Target, a DUF5333 domain-containing protein from Methyloceanibacter (possibly just one domain of it): MRLEARHFGLWGLLVAGAGLMGTQADAAISLAVALKNYYAEYEIVQQCARRSQLTVEDVETAGTAMAAIEKYYFGRDDGLNKAHLKNQAIADKNYSFKILERSGESGFRPYCQMSLNELLRKATEVGTPASTQ

Starting binder, a 119-residue nanobody: QVQLVESGGGLVQAGGSLRLSCAASGYTYSILIMGWYRQAPGKERELVAGIVIYGGRTYYADSVKGRFTISRDNAKNTVYLQMNSLKPEDTAVYYCAAGLRFSPGYKYWGQGTQVTVSS

Structure prediction before any mutation:
Amino acid sequence: MRLEARHFGLWGLLVAGAGLMGTQADAAISLAVALKNYYAEYEIVQQCARRSQLTVEDVETAGTAMAAIEKYYFGRDDGLNKAHLKNQAIADKNYSFKILERSGESGFRPYCQMSLNELLRKATEVGTPASTQ
Amino acid sequence: QVQLVESGGGLVQAGGSLRLSCAASGYTYSILIMGWYRQAPGKERELVAGIVIYGGRTYYADSVKGRFTISRDNAKNTVYLQMNSLKPEDTAVYYCAAGLRFSPGYKYWGQGTQVTVSS
Repeated sequence: MRLEARHFGLWGLLVAGAGLMGTQADAAISLAVALKNYYAEYEIVQQCARRSQLTVEDVETAGTAMAAIEKYYFGRDDGLNKAHLKNQAIADKNYSFKILERSGESGFRPYCQMSLNELLRKATEVGTPASTQ
Repeated sequence: QVQLVESGGGLVQAGGSLRLSCAASGYTYSILIMGWYRQAPGKERELVAGIVIYGGRTYYADSVKGRFTISRDNAKNTVYLQMNSLKPEDTAVYYCAAGLRFSPGYKYWGQGTQVTVSS
């Protein structure tokens, strides 16, 4: 059940969690959070294809990229909980699309392309070791 | 990471105008929304205006509708707050903030810029 308060529409989400002012932390994110974020990018690409903002070919390309990314992160920590991270990623994708749907359709294509591009960028970074040496 | 740098604050007479700027740098691909908050002495911080980076949908607090305009320059990764018909009650520190695609709420904040509107 999703709580929807009177002032918690699109811009209420902007207020949530904003307890600390001023300083931005430069701390490295955990491997779990990083992998979850890439699962969320992949969830976005799949949803974008269901909305005809990306093609089936784009999803296939993203899937190959996600597999390389997944192998990289599990190579660093094989105790990562894949199912848990995927569930969190679905929630993140749903949050993002709720915002975009309330903003209208004109933002979908650029947003969709960004997710695909980030998967491809990361996959190149981790799956192509100096062009395989 | 993302860094936000505000500029454009200052002292202005009631009825006057100011334009605030917020330049984002670093890993700006992670940003979904940007906004302006303000905090007057002894008051809670309030969201003044916001914009969704993709599609340009905007939000305004009722107290500023018709007077303030938020906009963005994609090429510069910069959002602006045009403040017209300023009133003494607009006096506050104005903060730029950025919300990320995968983390509800704002994760990055500027240092703030003072806006003072004199009678």

The site was mostly helical. The binder's CDR1 and CDR2 lay against target residues including Trp11, Leu14, Ile99 and Tyr111, while CDR3 reached the more polar area around target Glu41 and Asp92. Numbering runs sequentially along each chain, not by an antibody scheme. All structures and binding effects here were computed, not measured. Each mutant was built on the best design so far, called the reference.

The model suggested that Y27L, Y59W and G105P left affinity lower than before. This mutant could not be placed reliably on the target. In the reference, binder Tyr27 touched target Glu118, binder Tyr59 touched target Trp11, and binder Gly105 made a backbone hydrogen bond with target Leu13. Proline lacks a backbone NH and restricts a loop, so it may have disturbed that bond.

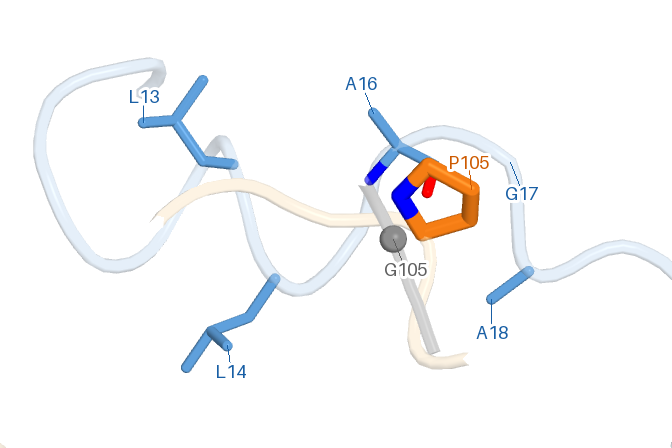
G105P overlaid on the reference pose near target Leu13 and Leu14, with the old side chain gray, the new one orange and target residues blue. Dashes in these pictures mark polar contacts in a single prediction; the discussion ignores those that don't recur across predictions.

With I33Y, Y59F and R101V, the predicted interaction lost strength against the reference. No dependable pose emerged. Binder Ile33 had rested on target Trp11 and Leu14, while Arg101 in CDR3 had formed a salt bridge with target Glu41 and hydrogen bonds to target Ser96 and Ser115. Valine has neither arginine's reach nor its charge, making it a plausible culprit.

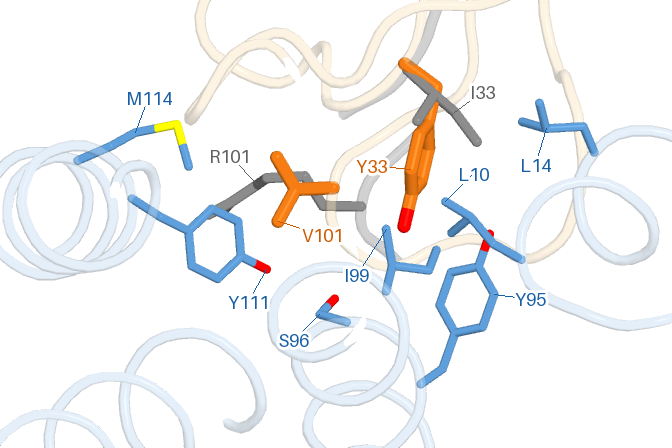
R101V and I33Y overlaid on the reference pose near target Leu14, Ile99 and Tyr111.

Y59D and G105R yielded a binder predicted to grip the target far more firmly, and it became the reference. Asp59 in CDR2 still touched target Trp11 and added target Leu10. Arg105 in CDR3 traded glycine's backbone bond for a salt bridge with target Asp92 and contact with target Tyr95. Complementary charge probably helped, though the two edits shared the credit.

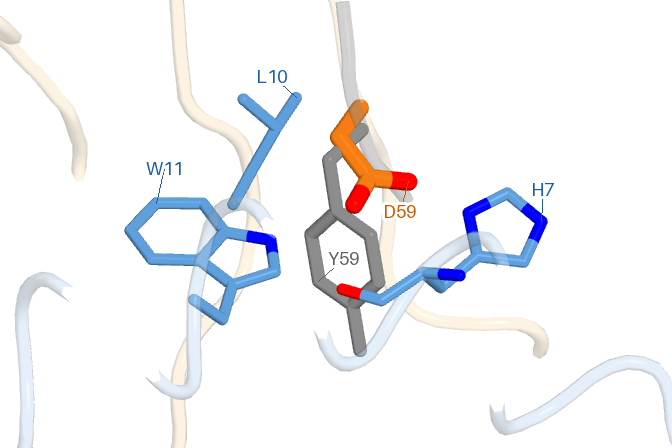
Y59D beside target His7, Leu10 and Trp11.

Relative to the reference, Y27L, Y54D and F102Y made the computed interaction much weaker. The binder's placement became uncertain. Its Tyr27 had no consistent contact to lose, but its Tyr54 had covered target Pro110, Tyr111 and Met114, and its Phe102 had lain between target Asn37, Ile44 and Asp92. A charged aspartate on the largely nonpolar patch at 54 may have been costly.

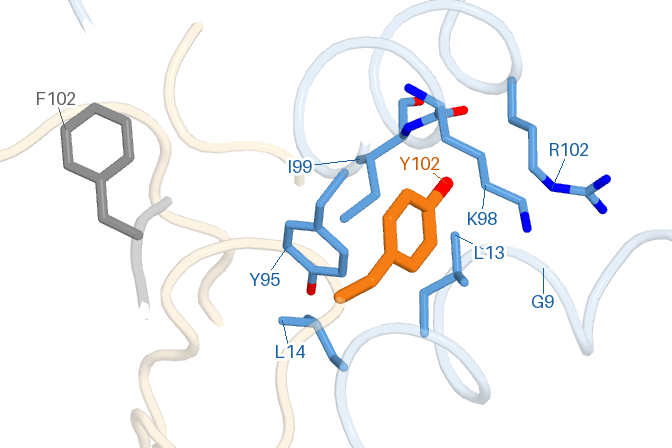
F102Y overlaid on the reference pose, with target Leu13, Tyr95 and Ile99 drawn.

According to the model, Y29S and D59Y left affinity far lower than before. In CDR1, Tyr29 had leaned on target Glu118, whereas serine only grazed it and target Met114. Restoring binder Tyr59 kept target Trp11 but lost Leu10, and hydrogen bonds from the binder's Arg57 and Ser103 also disappeared. Arg105 was still present, so it evidently could not sustain the predicted gain by itself.

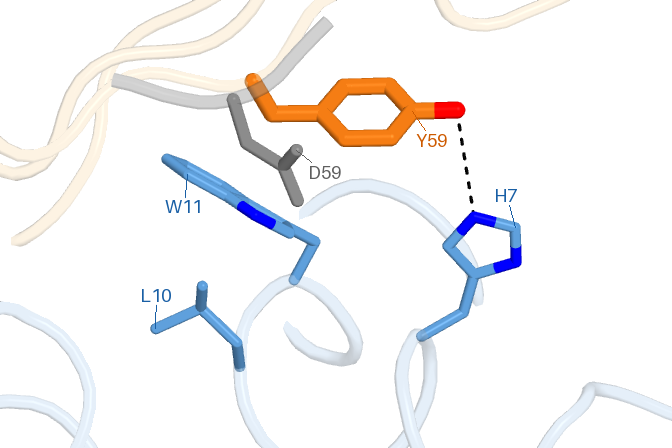
D59Y beside target His7, Leu10 and Trp11.

The modelled interaction of the I33F, F102Y and Y106F mutant gained strength, making it the new reference. Binder Phe33 met the same target residues as isoleucine had, Leu14 and Ile99. Binder Tyr102 kept target Asn37 and Glu41, gave up Ala40, Ile44 and Asp92, and gained a backbone hydrogen bond to target Lys36. Neither ring at 106 made steady contact. Elsewhere, binder Arg101 picked up target Ile44 and Ser96, so the benefit may have been partly indirect.

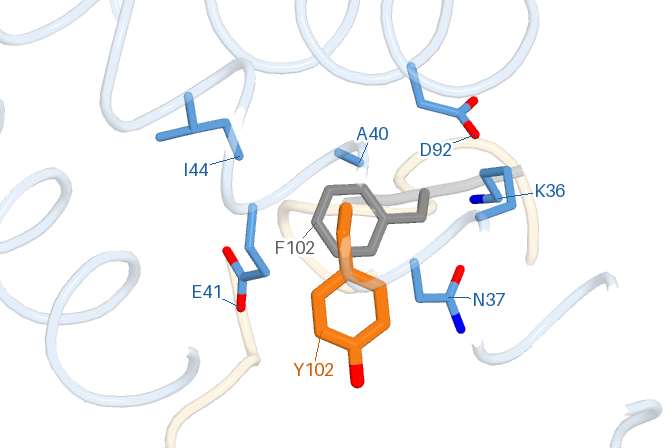
F102Y among target Lys36, Asn37, Glu41 and Ile44.

D59Y, Y102K and K107L gave a binder expected to hold the target much less firmly. It had no trustworthy pose. Lys107 in CDR3 had hydrogen-bonded to the backbone of target Leu14 and Ala16, which a leucine side chain cannot do. The mutant also gave up Asp59 and the ring at 102, leaving several possible causes.

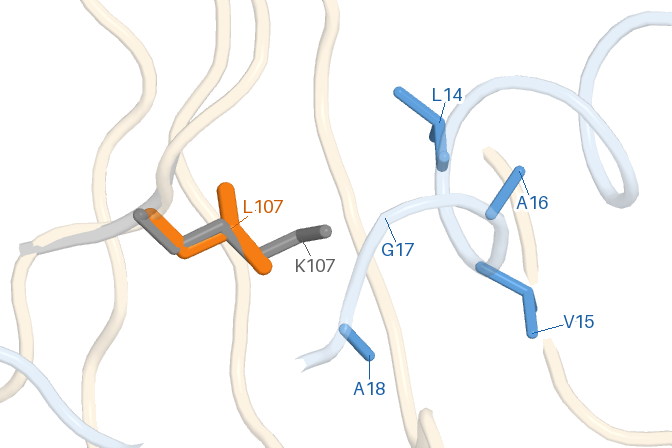
K107L overlaid on the reference pose near target Leu14, Ala16 and Gly17.

G56S and Y102F made the predicted interaction much weaker than the reference's. In CDR2, Gly56 had brushed target Ser103, while serine found no lasting partner. Binder Phe102 kept the bond to target Lys36 and regained Ala40, Ile44 and Asp92. However, the pose shifted, and binder Leu32, Phe33 and Arg101 each lost contact with part of the site. Since phenylalanine had served in earlier references, replacing the flexible glycine may have contributed.

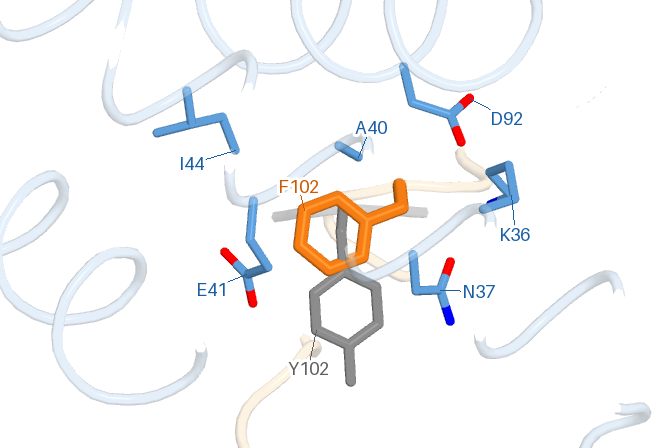
Y102F among target Lys36, Ala40, Glu41 and Ile44.

The model put affinity far lower after Y27R, F33I and Y102L. Binder Tyr27 had only skimmed target Arg121, and arginine there formed a salt bridge with target Glu118. Binder Ile33 kept phenylalanine's partners. Binder Leu102 still touched target Asn37 and Glu41 but lost the Lys36 bond, and framework Tyr37 lost its bond to target Leu14. The new charge pair apparently could not offset these losses.

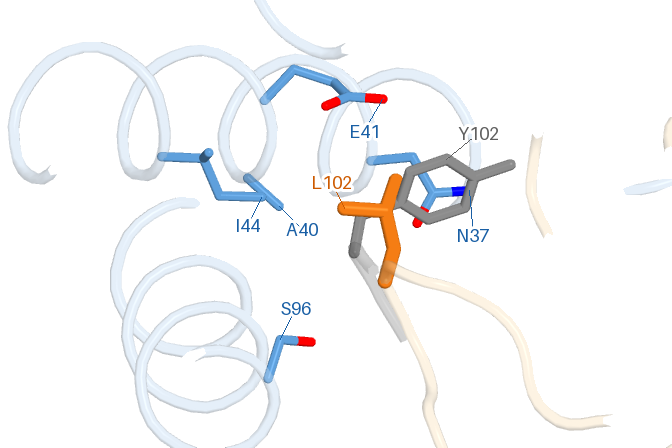
Y102L beside target Asn37, Ala40 and Glu41.

With D59S, R101S and R105Y, the computed interaction lost a great deal of strength. The model could not settle on a binding position. These edits removed the arginines that had paired with target Glu41 and Asp92, along with the aspartate beside target Trp11. Losing CDR3's charge match to that acidic area was a likely cause.

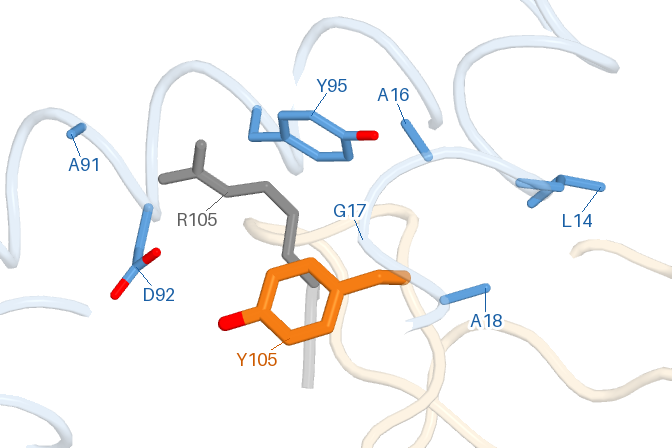
R105Y overlaid on the reference pose near target Asp92 and Tyr95.

Y29S, L32I and V52Q produced a binder predicted to grip far less firmly. Binder Ser29 still touched target Met114, but Ile32 in CDR1 lost target Tyr111, and Gln52 in CDR2 lost target Ser103. The pose moved, framework Tyr37 and Leu47 lost their hold on target Leu14, and binder Arg57 came close to the like-charged target Arg102. A longer, polar glutamine may have fitted poorly between target Leu10 and Ile99.

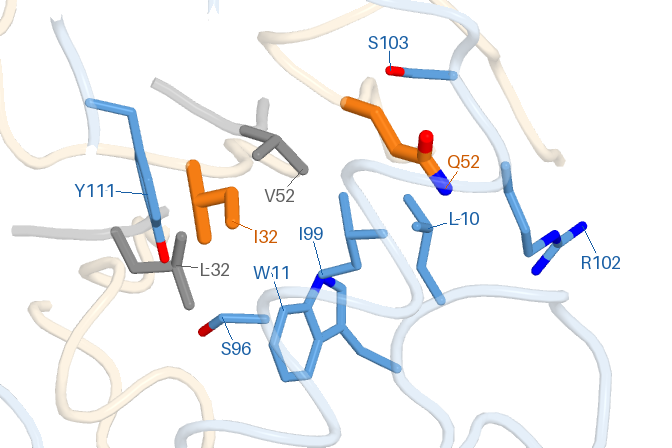
V52Q and L32I near target Leu10, Ile99, Ser103 and Tyr111.

Compared with the reference, Y29R, Y54M and K107R made the predicted interaction stronger, and all three were carried forward. Binder Met54 gave up tyrosine's backbone bond to target Ser103 but settled among target Leu100, Glu105, Phe108 and Tyr111, perhaps helped by its flexible nonpolar chain. Binder Arg107 kept the bond to target Leu14, lost Ala16 and touched Gly17. Binder Arg29 made only glancing contact with target Met114, where tyrosine had rested.

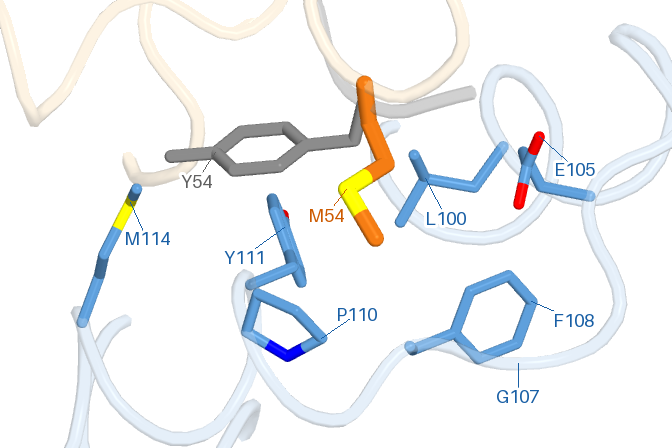
Y54M among target Leu100, Glu105, Phe108 and Tyr111.

The model suggested that F33I, M54Y and R107K left affinity about where it was, so the reference stayed. Binder Ile33 kept target Leu14 and Ile99, binder Tyr54 regained target Pro110 and the Ser103 bond, and binder Lys107 lost the Leu14 bond and only grazed target Thr23. These reversions together cost little, arguing against crediting Met54 or Arg107 alone for the preceding gain. Arg29 remained, but its contacts offered no clear explanation.

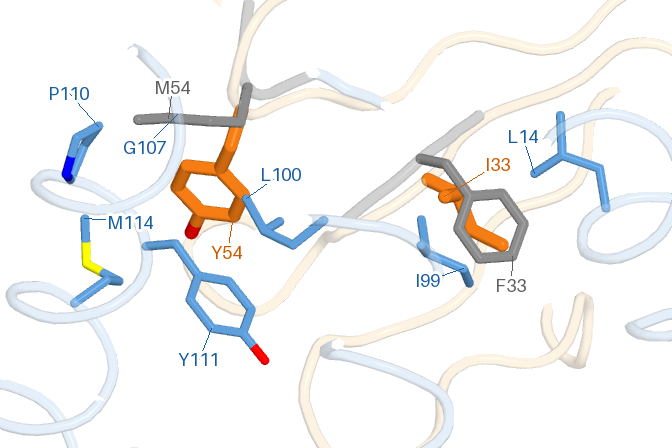
M54Y and F33I near target Leu14, Ile99, Pro110 and Tyr111.

The S103V and P104R mutant's modelled interaction fell far below the reference's. No reliable complex was obtained. Binder Ser103 had made only light contact, but binder Pro104 had nestled against target Asp92, Tyr95 and Ser96. Replacing a compact, rigid proline with a long arginine may have crowded that spot or reshaped CDR3.

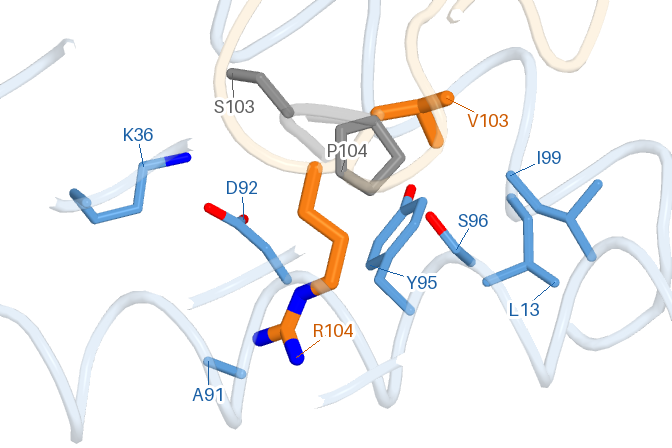
P104R and S103V overlaid on the reference pose near target Asp92, Tyr95 and Ser96.

G50K, Y102L and S103G yielded a binder with a much looser predicted grip. Its position on the target was unresolved. Gly50 in CDR2 had sat just within reach of target Leu14, probably a poor place for a long, charged lysine. CDR3 also lost the ring that had lain against target Asn37 and Glu41, and the added glycine may have loosened the loop.

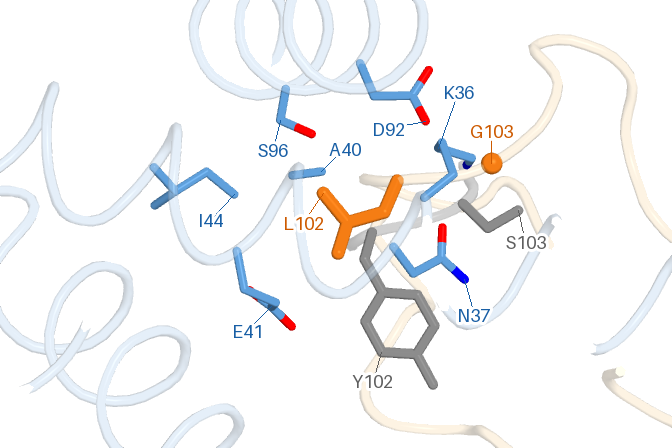
Y102L and S103G near target Lys36, Asn37 and Glu41.

Relative to the reference, R101M and Y102F made the expected interaction far weaker. Again there was no convincing pose. Methionine could mimic the nonpolar stretch of binder Arg101 against target Tyr111 and Met114, but not its salt bridge to target Glu41. That pointed to the charged tip as important, although Y102F had also appeared in another mutant with a large predicted loss.

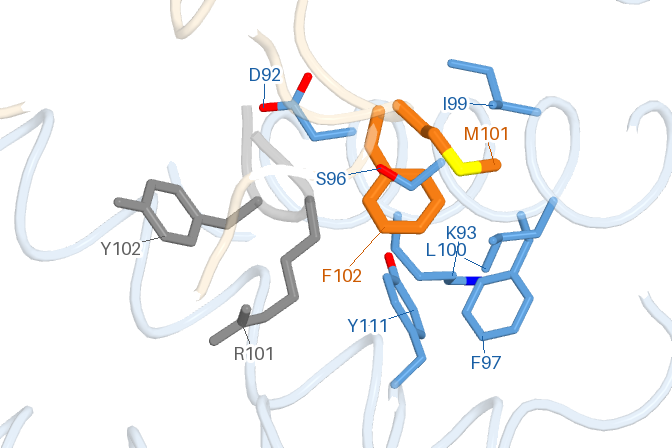
R101M and Y102F overlaid on the reference pose near target Ser96, Ile99 and Tyr111.

The best design carried Y29R, I33F, Y54M, Y59D, F102Y, G105R, Y106F and K107R. It was predicted to bind far better than the start, with a confidently modelled interface: QVQLVESGGGLVQAGGSLRLSCAASGYTRSILFMGWYRQAPGKERELVAGIVIMGGRTDYADSVKGRFTISRDNAKNTVYLQMNSLKPEDTAVYYCAAGLRYSPRFRYWGQGTQVTVSS

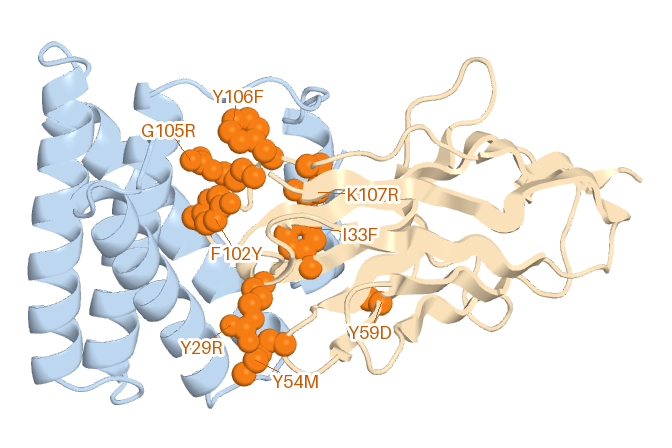
The whole final complex, with the target pale blue, the binder pale orange and side chains that differ from the start as orange spheres.

For this target, the predictions favored a CDR3 with Arg101 reaching target Glu41, an aromatic residue at 102 (tyrosine in the best design) beside target Asn37, and Pro104 and Arg105 against target Tyr95. Arg105's salt bridge to target Asp92 was absent from the final model, so its charge may not be the whole story. The predictions also favored Asp59, which finally paired with target Arg6, as did framework Asp62.

Around those positions, the models preferred nonpolar binder side chains: Leu32 and Val52 against target Ile99, phenylalanine or isoleucine at 33 against target Leu14, and methionine or tyrosine at 54 against target Tyr111. Framework Tyr37 and Leu47 also held target Leu14, and either arginine or lysine was tolerated at 107.

The predictions argued against removing Arg101 or Pro104, returning to an aromatic at 59, putting charged or polar groups at 50, 52 or 54 in place of the residues above, and replacing Gly56. Every mutant combined several edits, so these preferences remain inferences, strongest where a pattern repeated, as at 59 and 101.